# Side-chain edits in a nanobody designed against an Rrf2 family regulator

The target is an Rrf2 family transcriptional regulator.

Target sequence: MDSHLLANTGWFRIAVQSLVLLAETDGLCKSATIAQELKAHATFLRRVMVSLVQAQIVEAREGRDGGYRLARPPESITLADVYRATRGVCQVEGSASRDISSNARVQQAFSEITCEIEHSFLALLERYTIASLMEKTPNPLNMN

Starting nanobody (VHH) sequence: EVQLVESGGGLVQAGGSLRLSCVASGIDIGGFSVAWYRQPPGNERDWVATINAVGTFYADSVKGRFTVSRDNAKNTLYLQMNSLEPEDTATYYCWDFYAIIWGQGTLVTVSS

Backbone model:
Amino acid sequence: MDSHLLANTGWFRIAVQSLVLLAETDGLCKSATIAQELKAHATFLRRVMVSLVQAQIVEAREGRDGGYRLARPPESITLADVYRATRGVCQVEGSASRDISSNARVQQAFSEITCEIEHSFLALLERYTIASLMEKTPNPLNMN
Amino acid sequence: EVQLVESGGGLVQAGGSLRLSCVASGIDIGGFSVAWYRQPPGNERDWVATINAVGTFYADSVKGRFTVSRDNAKNTLYLQMNSLEPEDTATYYCWDFYAIIWGQGTLVTVSS
Repeated sequence: MDSHLLANTGWFRIAVQSLVLLAETDGLCKSATIAQELKAHATFLRRVMVSLVQAQIVEAREGRDGGYRLARPPESITLADVYRATRGVCQVEGSASRDISSNARVQQAFSEITCEIEHSFLALLERYTIASLMEKTPNPLNMN
Repeated sequence: EVQLVESGGGLVQAGGSLRLSCVASGIDIGGFSVAWYRQPPGNERDWVATINAVGTFYADSVKGRFTVSRDNAKNTLYLQMNSLEPEDTATYYCWDFYAIIWGQGTLVTVSS
């Protein structure tokens, strides 16, 4: 099951799961607790959390009573925000070069197609939030 | 080059109104989350409002008084601030979740 595709999505998956956990937690949550709950390596989890802090999705507090919490309500955090925070986005090559080699033309066309696919993927992710995931997977302890 | 430039800040009396603008260049703000944050003097930067494809969202302290909007044709994010209070005094920043950048900030001072 482990592949480059799985490795590329691992940051996004762990980020989304971390944010759902934070949304269900009152107050700050320590990175060790998050790593334990998600069965993730602590070093990897910290790197994910750094990316989320840099993207203004998560707040970090330092000190012995420190930890993480959401920086804003889960209904305001789209999956596109999270994806962008955990991955670089493609850029369309600077020009439609008049490169005469057929290999260069194919490489440029393939790069353009894959970038279009990534932008379409982001556009779909814009419609879902951390809150919408929580609605689709209600916590049994919170059901009324 | 990607830039966000805030404007519209200034000195205003309590109860007054201001409209802030954030003009983006090098990036289209129409598709992804964009937000307003503020940093009161001597304090940390706090979230104020977000607009994205799902809707508009506000911190409890500004609900009903502030309205976030965007004009995709002008590539501009707005914050309409009504019923201003001295507690609203801060430097206001726009933030783009796609480009992962801040604007330079615009100062709002609300006097009693």

All structures and binding effects described here are computed, and none has been tested experimentally.

## 1. Mutant T50I/F57G

Together, T50I and F57G in CDR2 are predicted to weaken binding greatly. In the starting design, the first incumbent, binder T50 grazes target R72 and S76, while F57 rests against target E75 and S76. The mutant cannot be placed reliably on the target. Glycine removes an aromatic packing surface and loosens the backbone, but this pair does not separate the two edits.

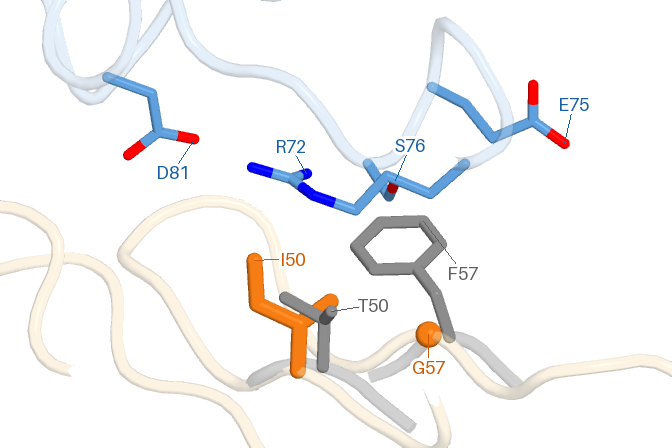
T50I and F57G near target R72, E75, S76 and D81, with old side chains in gray, new ones in orange and target residues in blue. These views use one predicted model apiece and draw its polar contacts as dashes; the text goes by what most predictions agree on, which may be fewer bonds.

## 2. Mutant N52Q

In the N52Q mutant, the binder's modeled hold on the target is much weaker. N52 of CDR2 forms a hydrogen bond with the backbone of target S76, whereas the mutant has no well-defined binding mode. Glutamine keeps the amide but adds a methylene, which suggests that this bond depends on side-chain length.

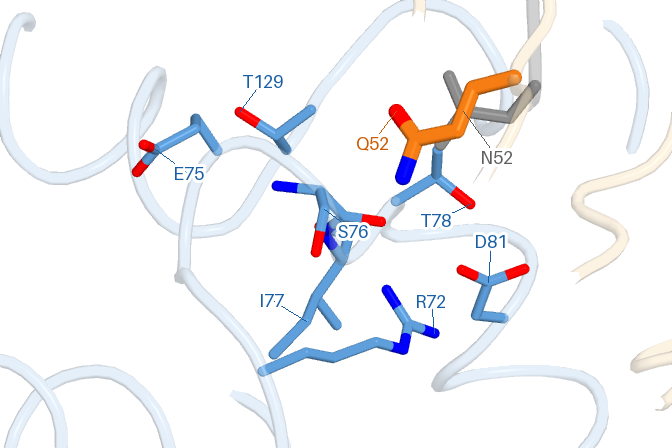
N52Q overlaid on the incumbent's pose, near target S76, I77 and T78.

## 3. Mutant Y98R

The Y98R mutant is predicted to engage the target far less strongly than the incumbent does. Y98 of CDR3 lies against target R84 and bonds to it through the binder's backbone. No dependable complex emerges for the mutant, plausibly because a positive charge replaces an aromatic ring beside a target arginine.

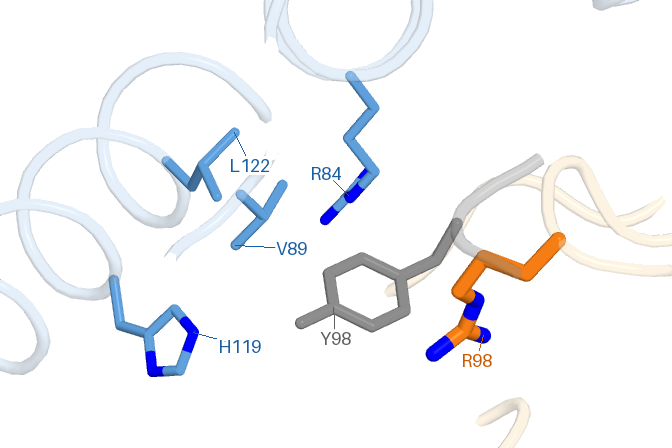
Y98R beside target R84, V89, H119 and L122.

## 4. Mutant F57R

Should the binder carry F57R, its affinity is expected to fall sharply. The ring that covers target E75 and S76 is lost from CDR2, and the binder's placement becomes uncertain. Arginine could in principle pair with target E75, but the result suggests that ring packing matters more here than complementary charge.

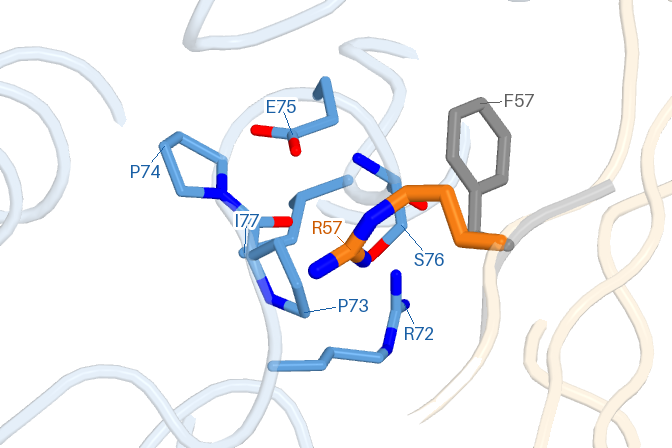
F57R overlaid on the incumbent's pose, alongside target R72 through I77.

## 5. Mutant F57I/Y98R

Combining F57I with Y98R greatly weakens predicted binding. The binder gives up one ring against target E75 and S76 and another against target R84, and no trustworthy arrangement is found. Y98R is already very damaging alone, so this mutant says little about isoleucine at position 57.

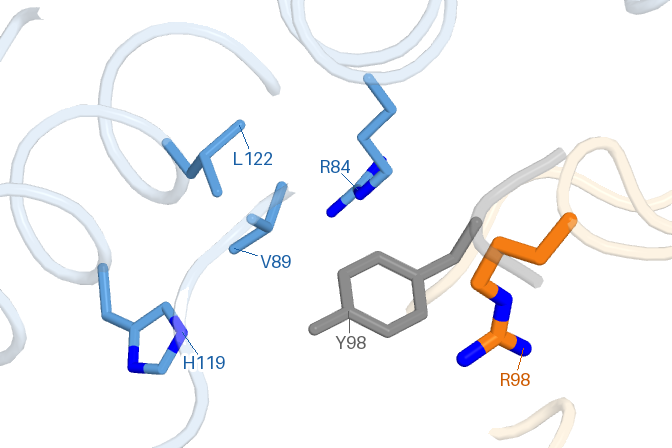
The Y98R edit of this pair, with target R84, V89, H119 and L122.

## 6. Mutant F97W/Y98S

With F97W and Y98S in CDR3, the binder's computed hold is weaker. In the incumbent, F97 contacts target Q56, R72 and D81, and Y98 covers target R84. Tryptophan may crowd the first site, and serine would leave the second largely bare, but the mutant's geometry is too uncertain to confirm either idea.

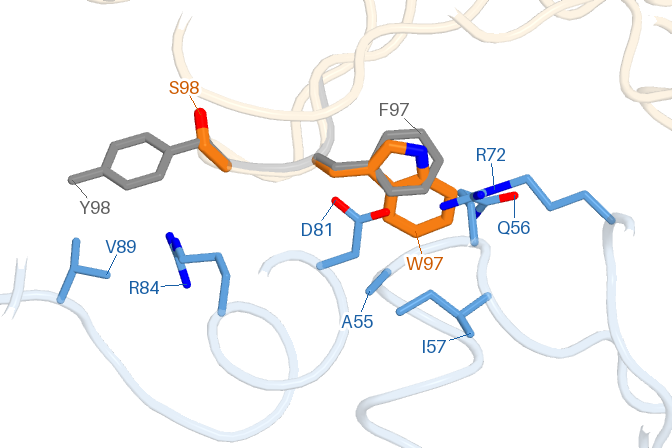
F97W and Y98S overlaid on the incumbent's pose, near target Q56, R72, D81 and R84.

## 7. Mutant G31R/I100Q

The G31R/I100Q mutant is predicted to engage the target more strongly than the incumbent, and replaces it. In CDR1, G31 only brushes target E126, while R31 lightly touches both H119 and E126. In CDR3, Q100 keeps isoleucine's contacts with target A55 and R84. These small differences do not clearly explain the gain. Arginine may be attracted to the acidic E126, and glutamine may suit the polar surroundings of R84, but neither edit is isolated.

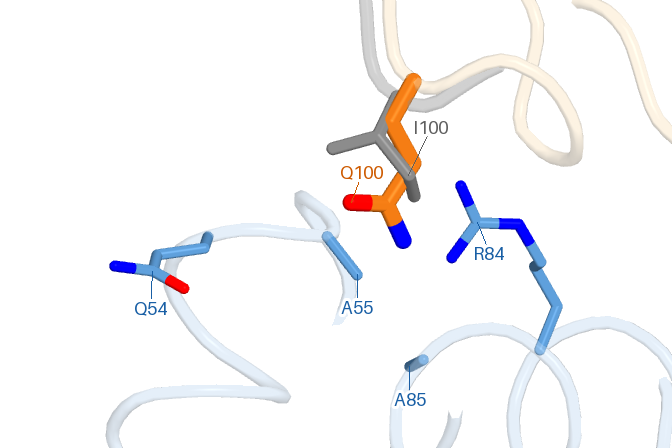
I100Q among target Q54, A55, R84 and A85.

## 8. Mutant F57Y/Y98I

If the binder carries F57Y and Y98I, its predicted affinity drops steeply. Binder F57 still meets target E75 and S76. Besides its backbone bond, Y98 now contacts target R84, V89 and L122 and forms a hydrogen bond with H119. The mutant finds no convincing fit. Isoleucine lacks tyrosine's reach and hydroxyl, a likely cost, although the added hydroxyl at position 57 may also contribute.

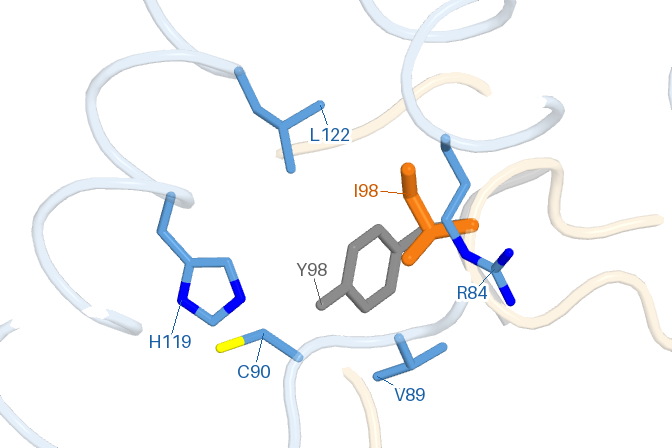
Y98I overlaid on the incumbent's pose, near target R84, V89, H119 and L122.

## 9. Mutant F32N/N52T

F32N together with N52T severely weakens modeled binding. F32 of CDR1 sits against target L122 and E126, and N52 bonds to the target S76 backbone while touching T78. The mutant's contacts cannot be assigned reliably. Asparagine offers target L122 little nonpolar surface, and threonine may be too short for the backbone bond, so either edit could be responsible.

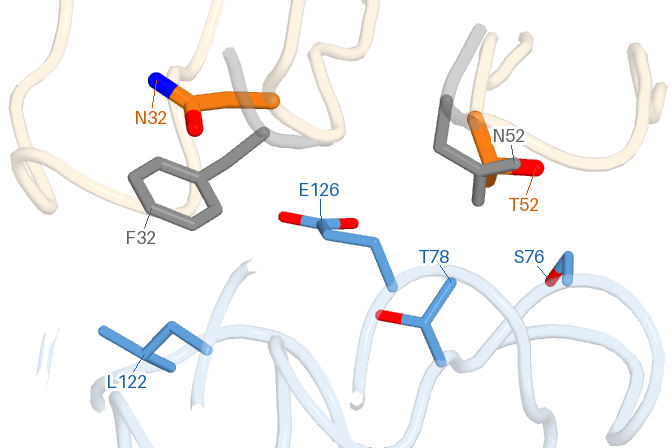
N52T and F32N with target S76, T78, L122 and E126.

## 10. Mutant T50I

In the T50I mutant, the binder's predicted hold is stronger, and the edit is carried forward. Threonine only skims target R72 and S76, whereas isoleucine settles against R72. Its larger nonpolar side chain probably fills space beside the arginine. This points to F57G as the liability in mutant 1, although the background differs.

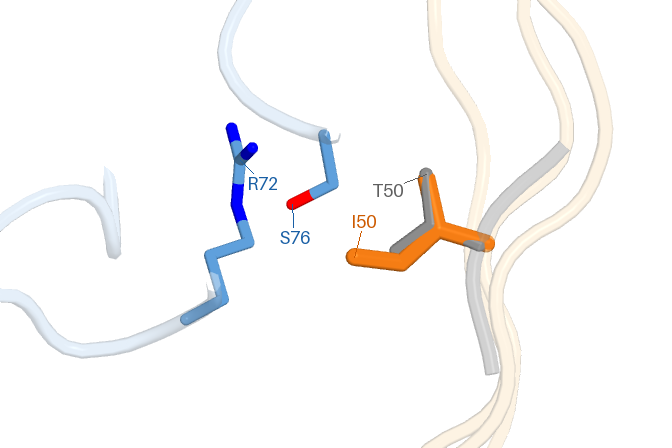
T50I next to target R72 and S76.

## 11. Mutant S33K/Q100E

The S33K/Q100E mutant engages the target far less strongly than the incumbent in the prediction. S33 of CDR1 forms a hydrogen bond with target D81, and Q100 lies against target A55 and R84. Both new charges look complementary to the target, yet no reliable complex results. Lysine may be too long for a site that fits serine, though its effect is not separated from that of Q100E.

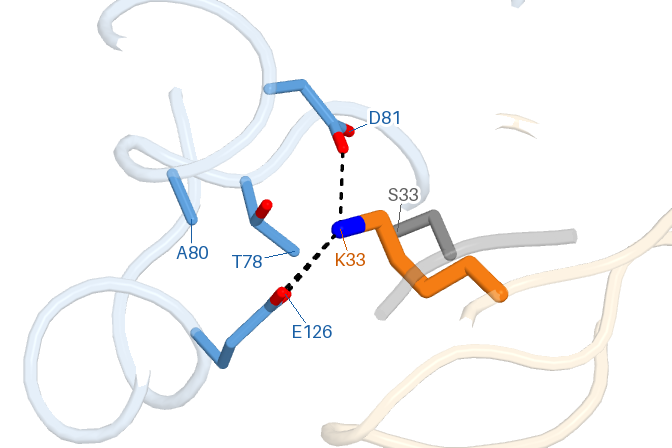
S33K near target T78, A80, D81 and E126.

## 12. Mutant F32D/Y98W

Should the binder carry F32D and Y98W, its computed affinity will fall markedly. Binder F32 contacts target L122 and E126, while Y98 contacts R84 and L122 and bonds to H119. The mutant's orientation is unresolved. Aspartate could be repelled by target E126, and tryptophan is bulkier than tyrosine and lacks its hydroxyl, so both edits are plausible causes.

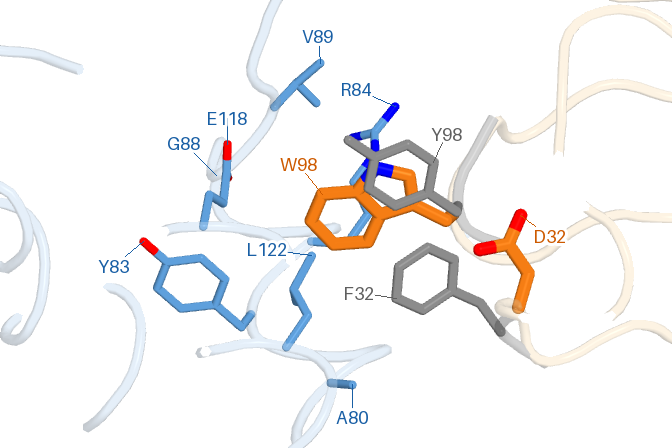
Y98W and F32D overlaid on the incumbent's pose, near target A80, R84, V89 and L122.

## 13. Mutant I50T/Y98F

The reversion I50T, paired with Y98F, weakens predicted binding. Position 50 returns to glancing contact with target R72 and S76. F98 keeps the backbone bond to target R84 and touches R84, V89 and H119, but loses the hydrogen bond to H119. Elsewhere, binder Y37 gains a bond to the target Q56 backbone, and binder A53 leaves target E126. Undoing the favorable T50I could account for the decline, so the hydroxyl's value remains open.

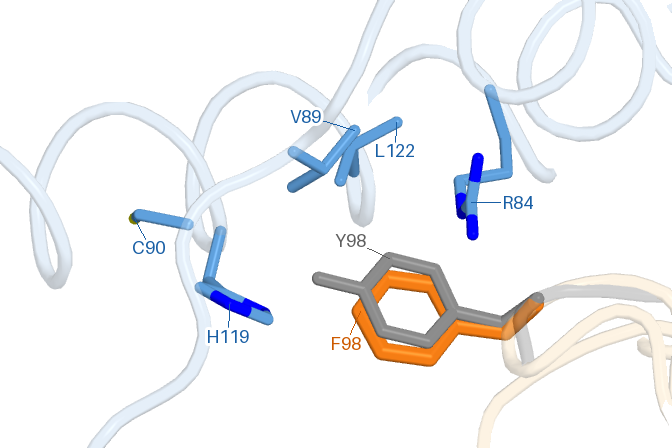
Y98F with target R84, V89, C90, H119 and L122.

## 14. Mutant W95F/Q100E

With W95F and Q100E in CDR3, the binder's modeled hold is weaker. F95 meets target A55 and Q56 as tryptophan does, and E100 stays against A55 while forming a salt bridge with target R84. The contacts alone do not explain the loss. The smaller ring may bury less surface, or the salt bridge may not repay the cost of stripping water from glutamate.

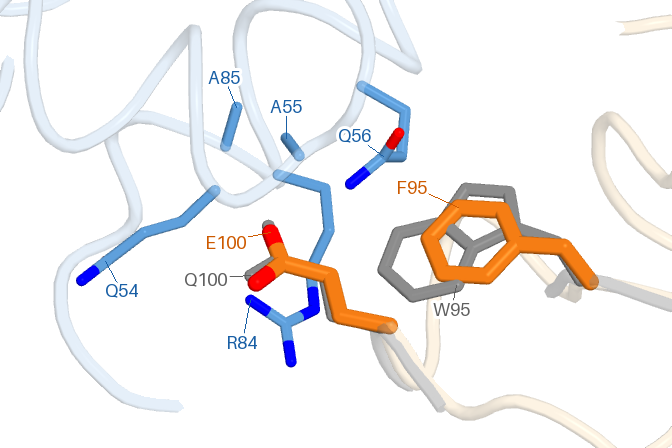
Q100E and W95F beside target A55, Q56 and R84.

## 15. Mutant D28T/F97M

The D28T/F97M mutant is predicted to engage the target more strongly than the incumbent, and both edits are kept. Position 28 in CDR1 has no persistent target contact before or after. F97 touches target Q56 and R72, whereas M97 lies among A55, I57, D81, R84 and A85. Flexible methionine may enter this partly nonpolar patch more readily than a rigid ring, although a contribution from D28T cannot be excluded.

Other contacts shift too. Binder F32 exchanges target E126 for A80 and R84, and the backbone of S33 gains a bond to target D81. Target H119 loses its packing with binder R31 and its hydrogen bond with Y98.

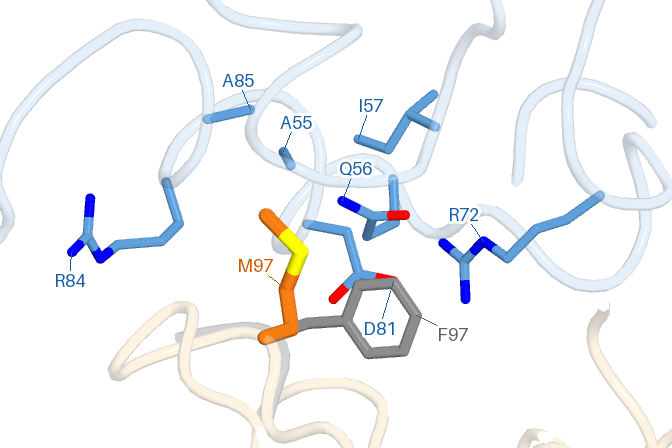
F97M among target A55, Q56, I57, R72, D81, R84 and A85.

## 16. Mutant F57Q

If the binder carries F57Q, its affinity is expected to fall. Q57 still reaches target E75 and S76, and framework W47 gains contact with target R72. Touching the same residues is apparently insufficient, perhaps because a flexible polar side chain covers them less effectively than a flat ring.

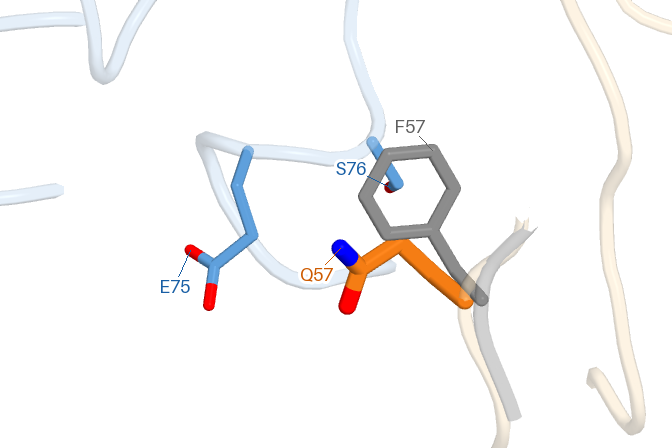
F57Q beside target E75 and S76.

## 17. Mutant I50L/F57P

I50L and F57P together greatly weaken computed binding. L50 retains isoleucine's contacts with target R72 and S76, and binder W47 again reaches R72, but P57 keeps only target S76 and loses E75. Proline also constrains the CDR2 backbone, making it the likelier cause, though I50L is not tested alone.

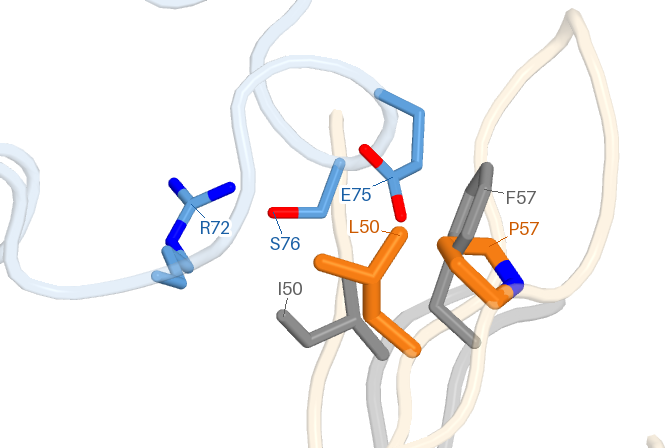
I50L and F57P with target R72, E75 and S76.

## 18. Mutant W95D/Q100Y

In the W95D/Q100Y mutant, the binder's predicted hold is far weaker. In the incumbent, W95 covers target A55 and Q56, and Q100 meets target A55 and R84. The mutant yields no credible bound structure. A small charged residue in place of tryptophan probably sacrifices packing, and tyrosine at position 100 may add crowding.

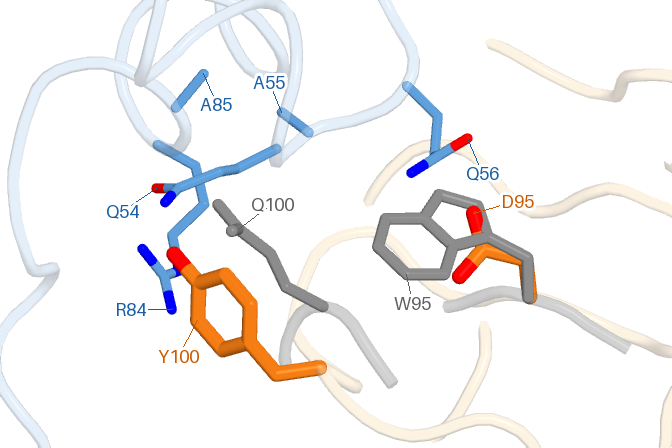
Q100Y and W95D overlaid on the incumbent's pose, near target A55, Q56 and R84.

## Final design and predicted preferences

The best design is mutant 15, which carries D28T, G31R, T50I, F97M and I100Q. It is predicted to bind far better than the starting design, and its interface is modeled with confidence.

Final sequence: EVQLVESGGGLVQAGGSLRLSCVASGITIGRFSVAWYRQPPGNERDWVAIINAVGTFYADSVKGRFTVSRDNAKNTLYLQMNSLEPEDTATYYCWDMYAQIWGQGTLVTVSS

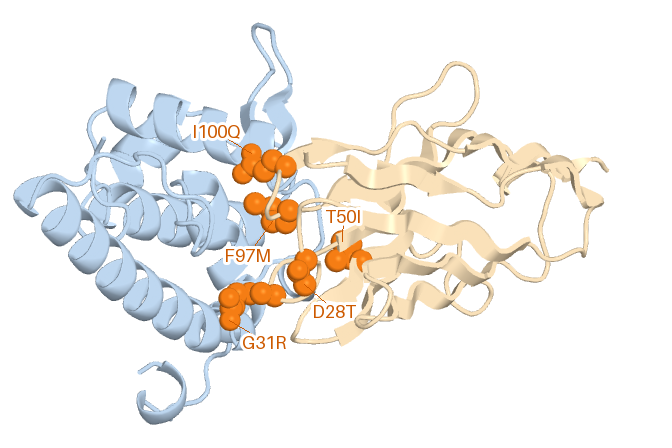
The final complex, with the target in pale blue, the binder in pale orange and side chains that differ from the start as orange spheres.

Along target R72 to T78, the predictions favor close packing by CDR2: isoleucine at binder position 50, phenylalanine at 57, and the short amide of N52 bonded to the target S76 backbone. T50I is the only gain traced to a single edit.

Around target A55 and R84, they favor a CDR3 with a large ring at 95, flexible nonpolar methionine at 97, tyrosine at 98 and neutral glutamine at 100. In CDR1, they favor aromatic F32 against target A80, R84 and L122, and small, polar S33 bonded to target D81. In the final model, binder R31 also forms a salt bridge with target E126 and a hydrogen bond with H119. Apart from Y98, the evidence for these two loops comes entirely from paired edits. Framework E44, W47 and W102 meet target R61, P73 and Q56, respectively, but their importance is untested.

The predictions argue against lengthening N52, replacing F57 or Y98 with arginine, and putting glutamine at 57. They also disfavor combinations with glycine or proline at 57, small polar residues at 32 or 95, lysine at 33 or glutamate at 100. Overall, they favor keeping the rings at 32, 57, 95 and 98 and improving the fit around them over introducing charge at sites that already make close contact.